Scientist: The target is the UPF0102 protein EYQ41_08025 from Micavibrio sp.: MGGRGAKTKAYRLGLYAEILAALYLMLRGYRIIAWRYKTKIGEDDLIARRRQSLVFVEVKARQELSTALESVTAQMRKRITAAANSFLIKHPQYQNSEMRFDVVAVALPFSVQHLDNAWFSTT

The starting design is a 66-residue minibinder: NIQELKENFKAFLKQPQKKIEEEAEEADDPEEAREMLEEFEEAIEEISKLFEKIVKALEAAEEAAQ

Folding the sequences together gives this model.
């Protein structure tokens, strides 16, 4: 990664991807509960709900799901899961929800690929 | 429901819009701040055009089903 300019460009691409992923999810009947939920020990890109499912979605600017899934490392899954557990503690209305961890791969201009149950929580 | 979709998407966009405005205010360089806002506006314009096409198609399908 280069200097500040490169970080800004990567940030913008991530922002575009997250907005398009959110739109995709809304079209599939999800309601977006939170965007960029951050805690001291982890973060979630999108938190969405449909029926009894509470879904923590990692959004990657990649052309294919396989590449996007590979980029979500074990350490990243640990941080995503930690933030998800923190969210449930602070929002008890969702504690009976079925937790799910998904990946969405976004490529310019409007390619969206979605993988349900990309991994399962071990905690 | 199409109206709920429109409201939810517009409400969602307020969060990234507020965030990018905050980031632009924190930028030390006015040129950087301008570029951040311009890039965001371009991205939102592209996605909004797509969204309007989708809404128009959904409204047409709903009308045809009546």
């Amino acid at each position: 990664m280069g200097g500040r300019g490169a970080k800004t460009k990567a940030y913008r691409l991530g922002l575009y991807a997250e907005i398009l992923a959110a739109l995709y999810l809304m079209l599939r009947g999800y309601r977006i509960i939170a965007w960029r939920y951050k805690t001291k020990i982890g973060e979630d890109d999108l938190i969405a709900r449909r029926r009894q499912s509470l879904v923590f979605v990692e959004v990657k600017a990649r052309q294919e799901l396989s590449t996007a899934l590979e980029s979500v490392t074990a350490q990243m899954r640990k941080r995503i899961t930690a933030a998800a557990n923190s969210f449930l503690i602070k929002h008890p209305q969702y504690q009976n929800s079925e937790m799910r961890f998904d990946v969405v791969a976004v490529a310019l201009p409007f390619s969206v690929q979605h993988l349900d149950n990309a991994w399962f929580s071990t905690t | 429901n199409i109206q709920e979709l429109k409201e939810n998407f517009k409400a969602f966009l307020k969060q990234p819009q507020k965030k990018i405005e905050e980031e632009a205010e924190e930028a030390d360089d006015p040129e950087e701040a301008r570029e951040m806002l311009e890039e965001f506006e371009e991205a939102i314009e592209e996605i909004s055009k797509l969204f309007e096409k989708i809404v128009k198609a959904l409204e047409a399908a709903e009308e045809a089903a009546q």

What is the site like?

Colleague: Two binder helices cover a largely hydrophobic target surface that includes Ile19, Leu23, Met26 and Trp35, with charged residues such as Arg12 alongside. All structures and binding effects here are predictions, not measurements.

Scientist: What does Glu39Asp, in helix 2, do?

Colleague: It makes a far poorer predicted binder. Glu39 lies against target Arg12 and forms a salt bridge with it, whereas Asp39 holds no lasting contact. The charge is the same, so the shorter reach is the likely problem.

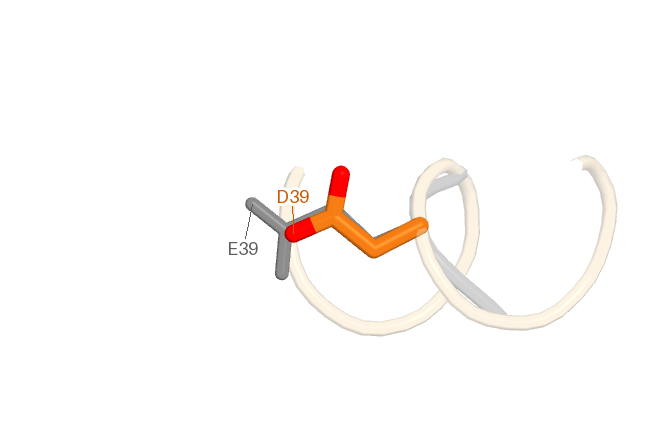
Glu39Asp, with the old binder overlaid on the new pose, the old side chain gray and the new orange; target residues, blue in close-ups, are too distant to appear. Only one of the repeated predictions is pictured each time, with dashes for its possible hydrogen bonds; the text follows the consensus of the predictions, so the two can differ.

Scientist: And Phe9Met, in helix 1?

Colleague: The result is a poorer predicted binder. The ring touches target Ile19, Leu23 and Met26, while methionine keeps only Met26. A new hydrogen bond from binder Gln15 to the backbone of target Trp35 apparently cannot replace that hydrophobic coverage.

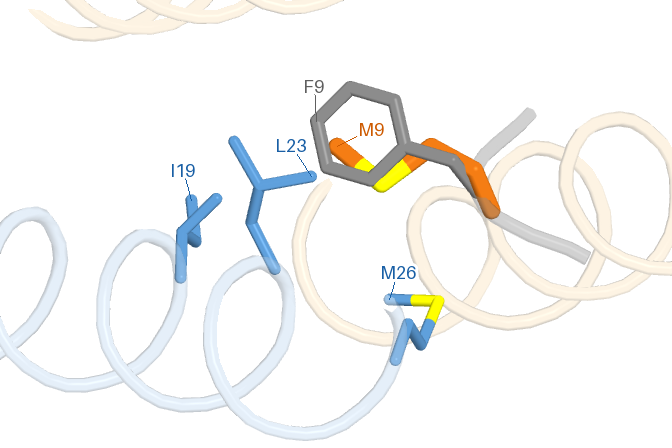
Phe9Met with target Ile19, Leu23 and Met26.

Scientist: What about Phe12Tyr, a turn further along?

Colleague: That is a much poorer predicted binder. Phe12 nestles among target Ile19, Ala22, Met26, Ile32, Trp35 and Leu46. The variant cannot be placed reliably, perhaps because a hydroxyl is costly to bury there.

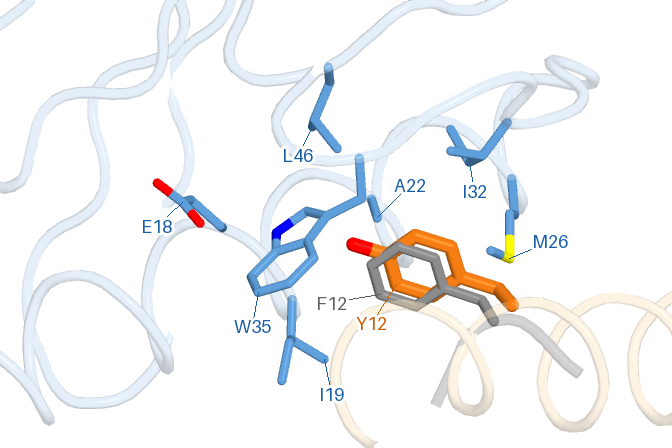
Phe12Tyr with target residues including Ile19, Met26, Ile32 and Trp35.

Scientist: Suppose Phe9Met comes with Leu13Tyr, also in helix 1.

Colleague: The pair gives a far poorer predicted binder. Both original residues touch target Ile19, and the new arrangement is uncertain. Phe9Met is already unfavorable alone, and the bulkier tyrosine may add crowding.

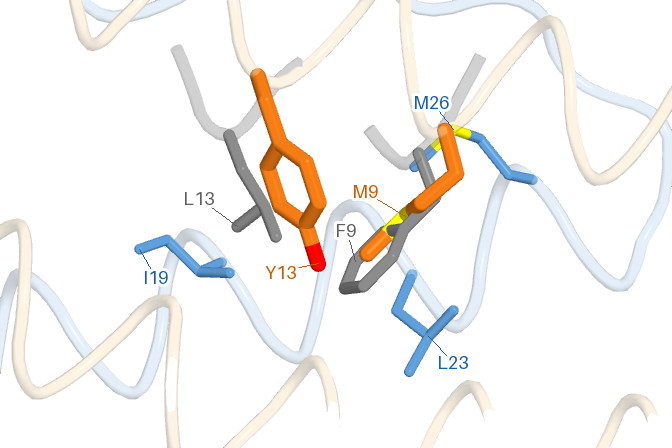
Phe9Met and Leu13Tyr with target Ile19, Leu23 and Met26.

Scientist: How about Asn8Gln in helix 1 with Glu38Arg in helix 2?

Colleague: This is a better predicted binder, and both mutations enter the baseline. Asn8 hydrogen-bonds to target Arg31. The longer Gln8 rests against target Met26 and Arg31 and hydrogen-bonds to the backbone of Ile32. Position 38 has no stable contact either way, so glutamine offers the visible explanation, but neither mutation is tested alone.

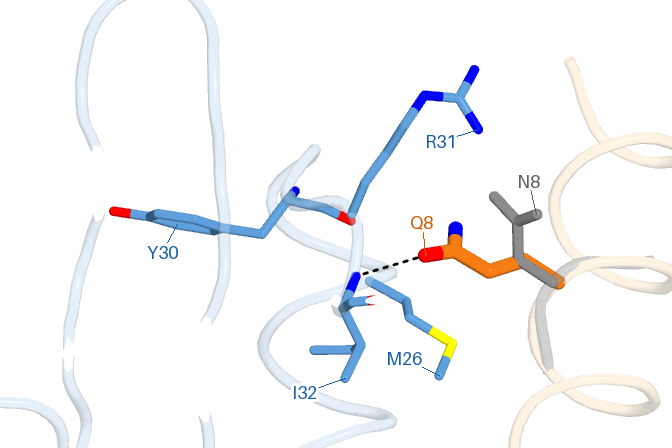
Asn8Gln with target Met26, Tyr30, Arg31 and Ile32.

Scientist: What follows from Glu35Asp, in helix 2?

Colleague: Predicted binding is about the same, so the baseline stays. Neither side chain engages the target steadily. Binder Glu39 gains contact with target Thr8, and binder Glu42 a salt bridge to target Arg12, without evident benefit.

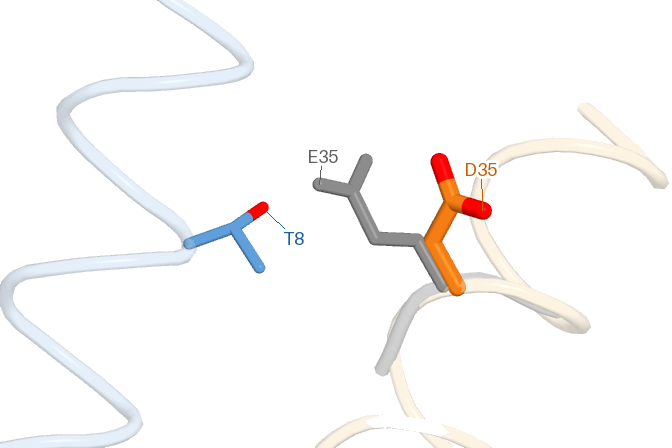
Glu35Asp with target Thr8.

Scientist: And Pro16Ala, within helix 1?

Colleague: It yields a better predicted binder and is carried forward. Proline touches target Ile19 and Trp35, alanine only Trp35, and binder Phe12, Leu13 and Gln15 also shed contacts. However, binder Ile20 now meets Trp35, and binder Glu23 forms salt bridges with target Arg36 and Lys38. Proline disrupts helical hydrogen bonding, so replacing it may let the helix settle differently.

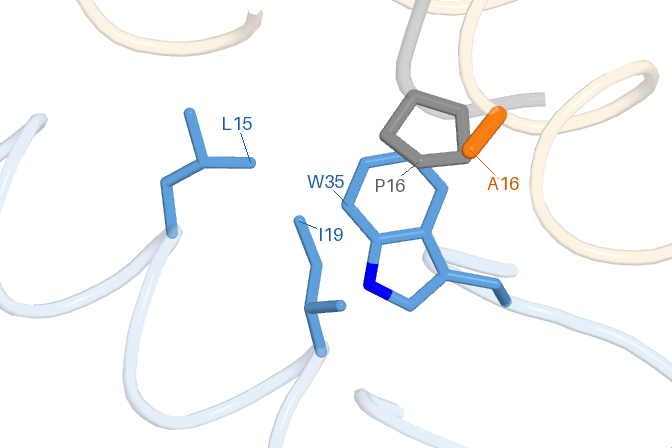
Pro16Ala with target Leu15, Ile19 and Trp35.

Scientist: What happens with Gln8Trp plus Ile47Ala, in helix 2?

Colleague: The design becomes a far poorer predicted binder, with no dependable placement. In the baseline, Gln8 hydrogen-bonds to the backbone of target Tyr30 and Ile32, while Ile47 covers target Tyr16, Ile19 and Leu20. Losing either the amide or the hydrophobic bulk could be responsible.

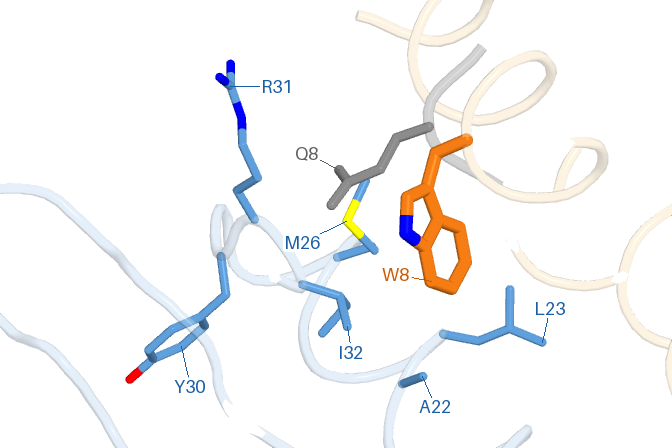
Gln8Trp with target residues including Met26, Tyr30, Arg31 and Ile32.

Scientist: Take Ile20Val and Leu50Ala, one in each helix.

Colleague: Together they make a much poorer predicted binder. Position 20 still touches target Trp35, position 50 still touches target Phe110, and binder Glu46 gains a salt bridge to target Arg12. The contacts do not explain the drop, though smaller side chains may pack less fully.

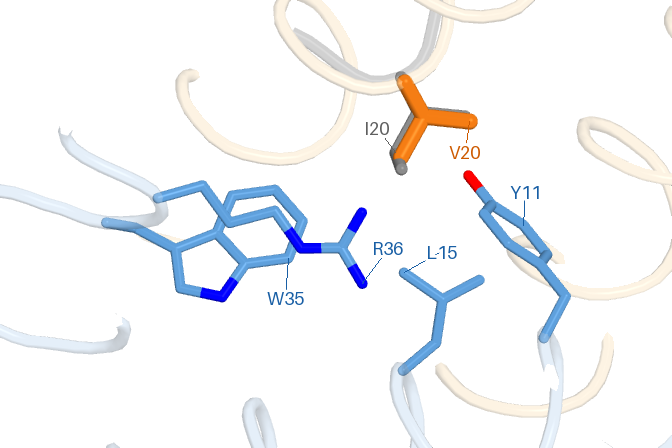
Ile20Val with target Tyr11, Leu15, Trp35 and Arg36.

Scientist: How does Gln8Leu fare alongside Phe51Ile, in helix 2?

Colleague: This step gives a far poorer predicted binder, whose position on the target is unclear. Leucine cannot make glutamine's side-chain hydrogen bonds, and isoleucine may not reach target Leu23 as Phe51 does. Their effects cannot be separated.

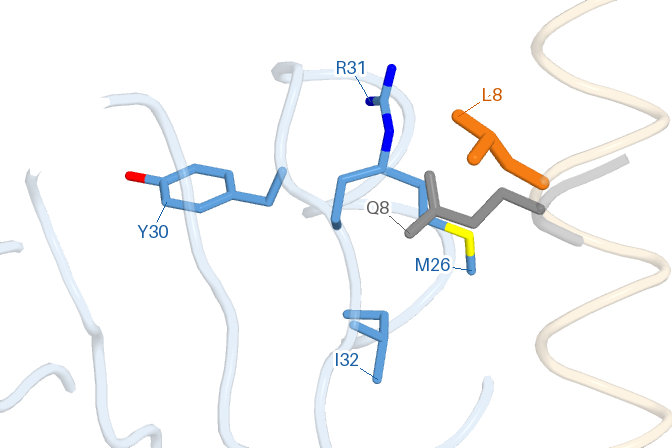
Gln8Leu with target Met26, Tyr30, Arg31 and Ile32.

Scientist: And Lys53Ala, further along helix 2?

Colleague: It is a comparable predicted binder and is not kept. Neither residue has a lasting target contact, which probably explains the indifference.

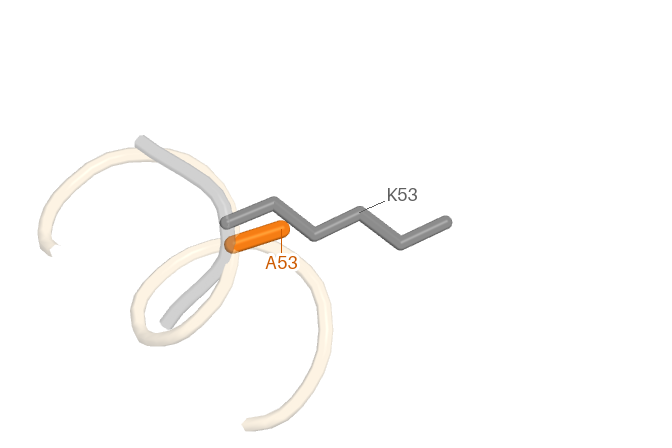
Lys53Ala, with no target residue near enough to draw.

Scientist: What does Ile20Ser do?

Colleague: It leaves a much poorer predicted binder. Isoleucine leans on target Trp35, while serine only grazes target Tyr11. Although binder Phe12 regains target Leu46, a small polar group seems a poor substitute for hydrocarbon beside the tryptophan ring.

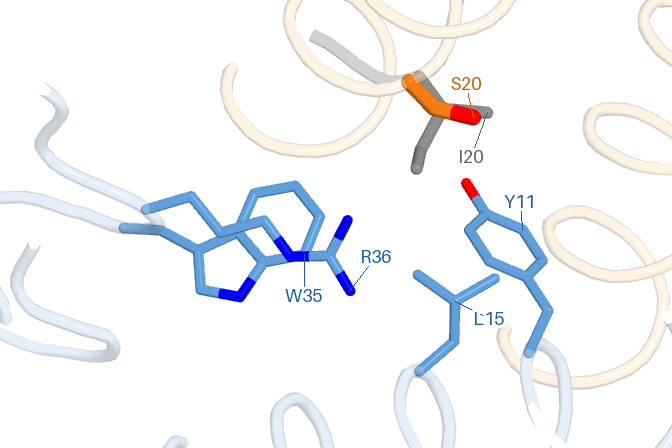
Ile20Ser with target Tyr11, Leu15, Trp35 and Arg36.

Scientist: What about Gln8Phe with Phe12Leu?

Colleague: A far poorer predicted binder results, without a trustworthy pose. The mutations remove both the amide that bonds to the target backbone and the ring lodged among target Ile19, Met26 and Trp35. Either loss might matter.

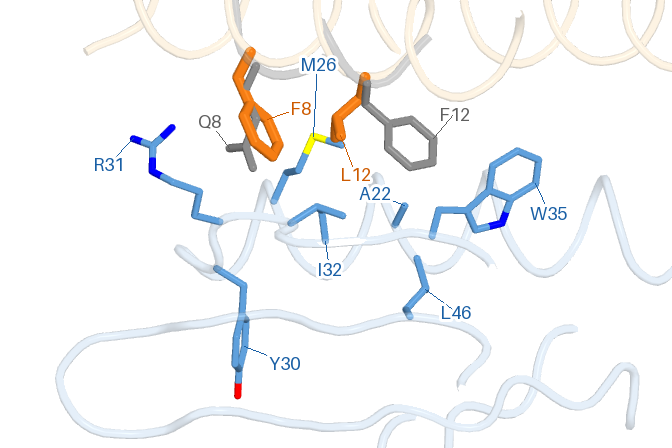
Phe12Leu and Gln8Phe overlaid on the earlier design's pose, with target residues including Met26, Arg31, Ile32 and Trp35.

Scientist: Consider Glu23Asp, in helix 1, with Leu50Lys.

Colleague: That combination is a much poorer predicted binder. Asp23 loses the salt bridges to target Arg36 and Lys38 and merely brushes Arg36, while binder Lys19 sits near the like-charged Lys38. Lys50 still meets target Phe110 but brings charge to a hydrophobic contact. Both mutations may contribute.

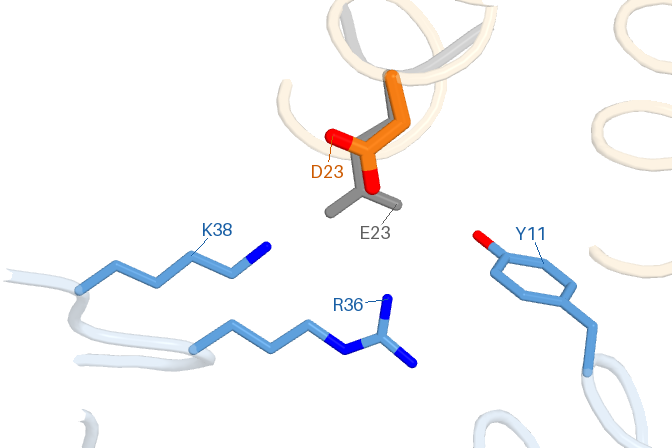
Glu23Asp with target Tyr11, Arg36 and Lys38.

Scientist: And Gln8Trp paired with Glu35Asp?

Colleague: They produce a far poorer predicted binder. Trp8 touches target Arg31 but loses Met26 and the backbone hydrogen bonds, and binder Ile20 leaves target Trp35. Position 35 only skims the target before and after. Since Glu35Asp is neutral on an earlier baseline, tryptophan is the likelier cause.

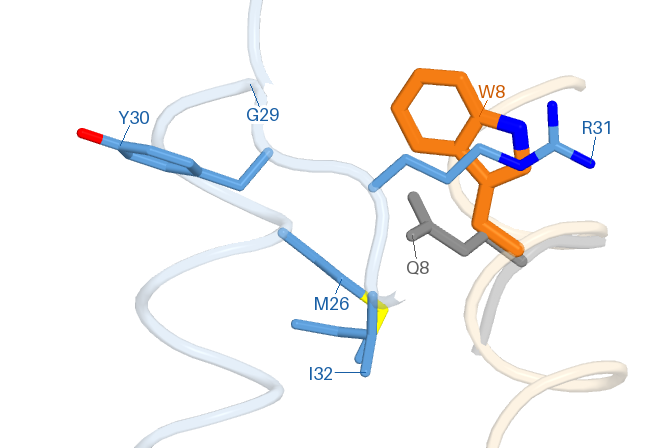
Gln8Trp with target Met26, Gly29, Tyr30, Arg31 and Ile32.

Scientist: What comes of Ala43Val, in helix 2?

Colleague: The variant is a better predicted binder and becomes the baseline. Alanine touches only target Tyr16, whereas valine also reaches Arg12 and Leu15, plausibly filling spare room with its extra methyl groups. Binder Glu46 also gains a salt bridge to target Arg12.

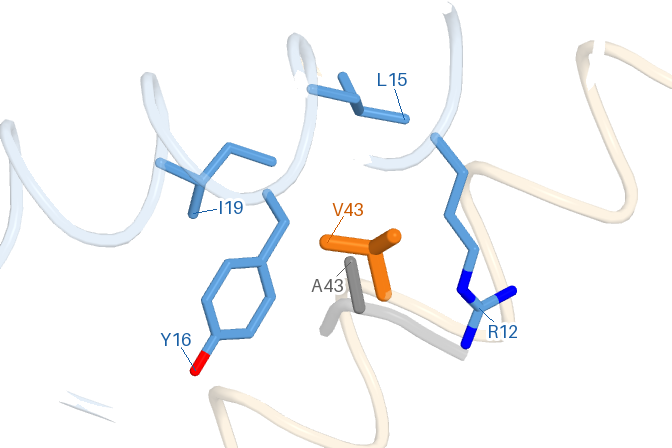
Ala43Val with target Arg12, Leu15, Tyr16 and Ile19.

Scientist: How about Phe12Gln with Ile20Met?

Colleague: This makes a far poorer predicted binder. Gln12 keeps target Met26 and Ile32 but loses Ile19, Ala22 and Trp35, while Met20 keeps target Trp35 and adds Tyr11. Binder Gln8 also loses its bond to target Tyr30, and binder Phe9 its contact with Met26. A polar group in the hydrophobic pocket is the main suspect, though it is not tested alone.

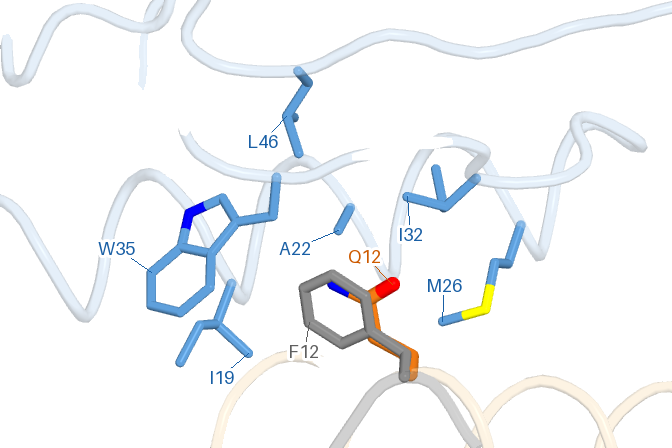
Phe12Gln with target residues including Ile19, Met26, Ile32 and Trp35.

Scientist: Which design is best overall?

Colleague: The one carrying Asn8Gln, Pro16Ala, Glu38Arg and Ala43Val, a far better predicted binder than the start: NIQELKEQFKAFLKQAQKKIEEEAEEADDPEEAREMLREFEEVIEEISKLFEKIVKALEAAEEAAQ

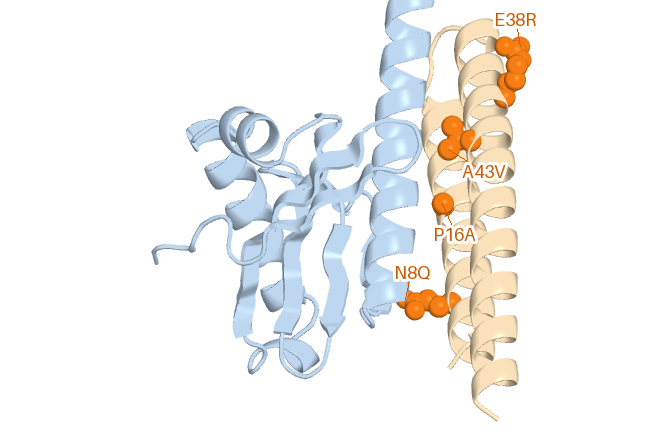
The final complex, with the target pale blue, the binder pale orange and side chains that differ from the start as orange spheres.

Scientist: So what does this target want from a binder?

Colleague: The predictions favor a well-filled hydrophobic center: phenylalanines at binder positions 9 and 12 around target Met26, alanine at 16 and isoleucine at 20 against target Trp35, and valine at 43 beside target Leu15 and Tyr16. Binder Ile47, Leu50 and Phe51 seem worth keeping, although they change only in pairs with other positions.

Around that center, the predictions favor polar side chains with enough reach: Gln8 for the target backbone, Glu23 for target Arg36 and Lys38, and Glu39 for target Arg12, with only Glu39 tested alone. They argue against shortening those glutamates, trading the amide at 8 for a hydrophobic group, keeping proline at 16, or adding polar groups at 12 and 20.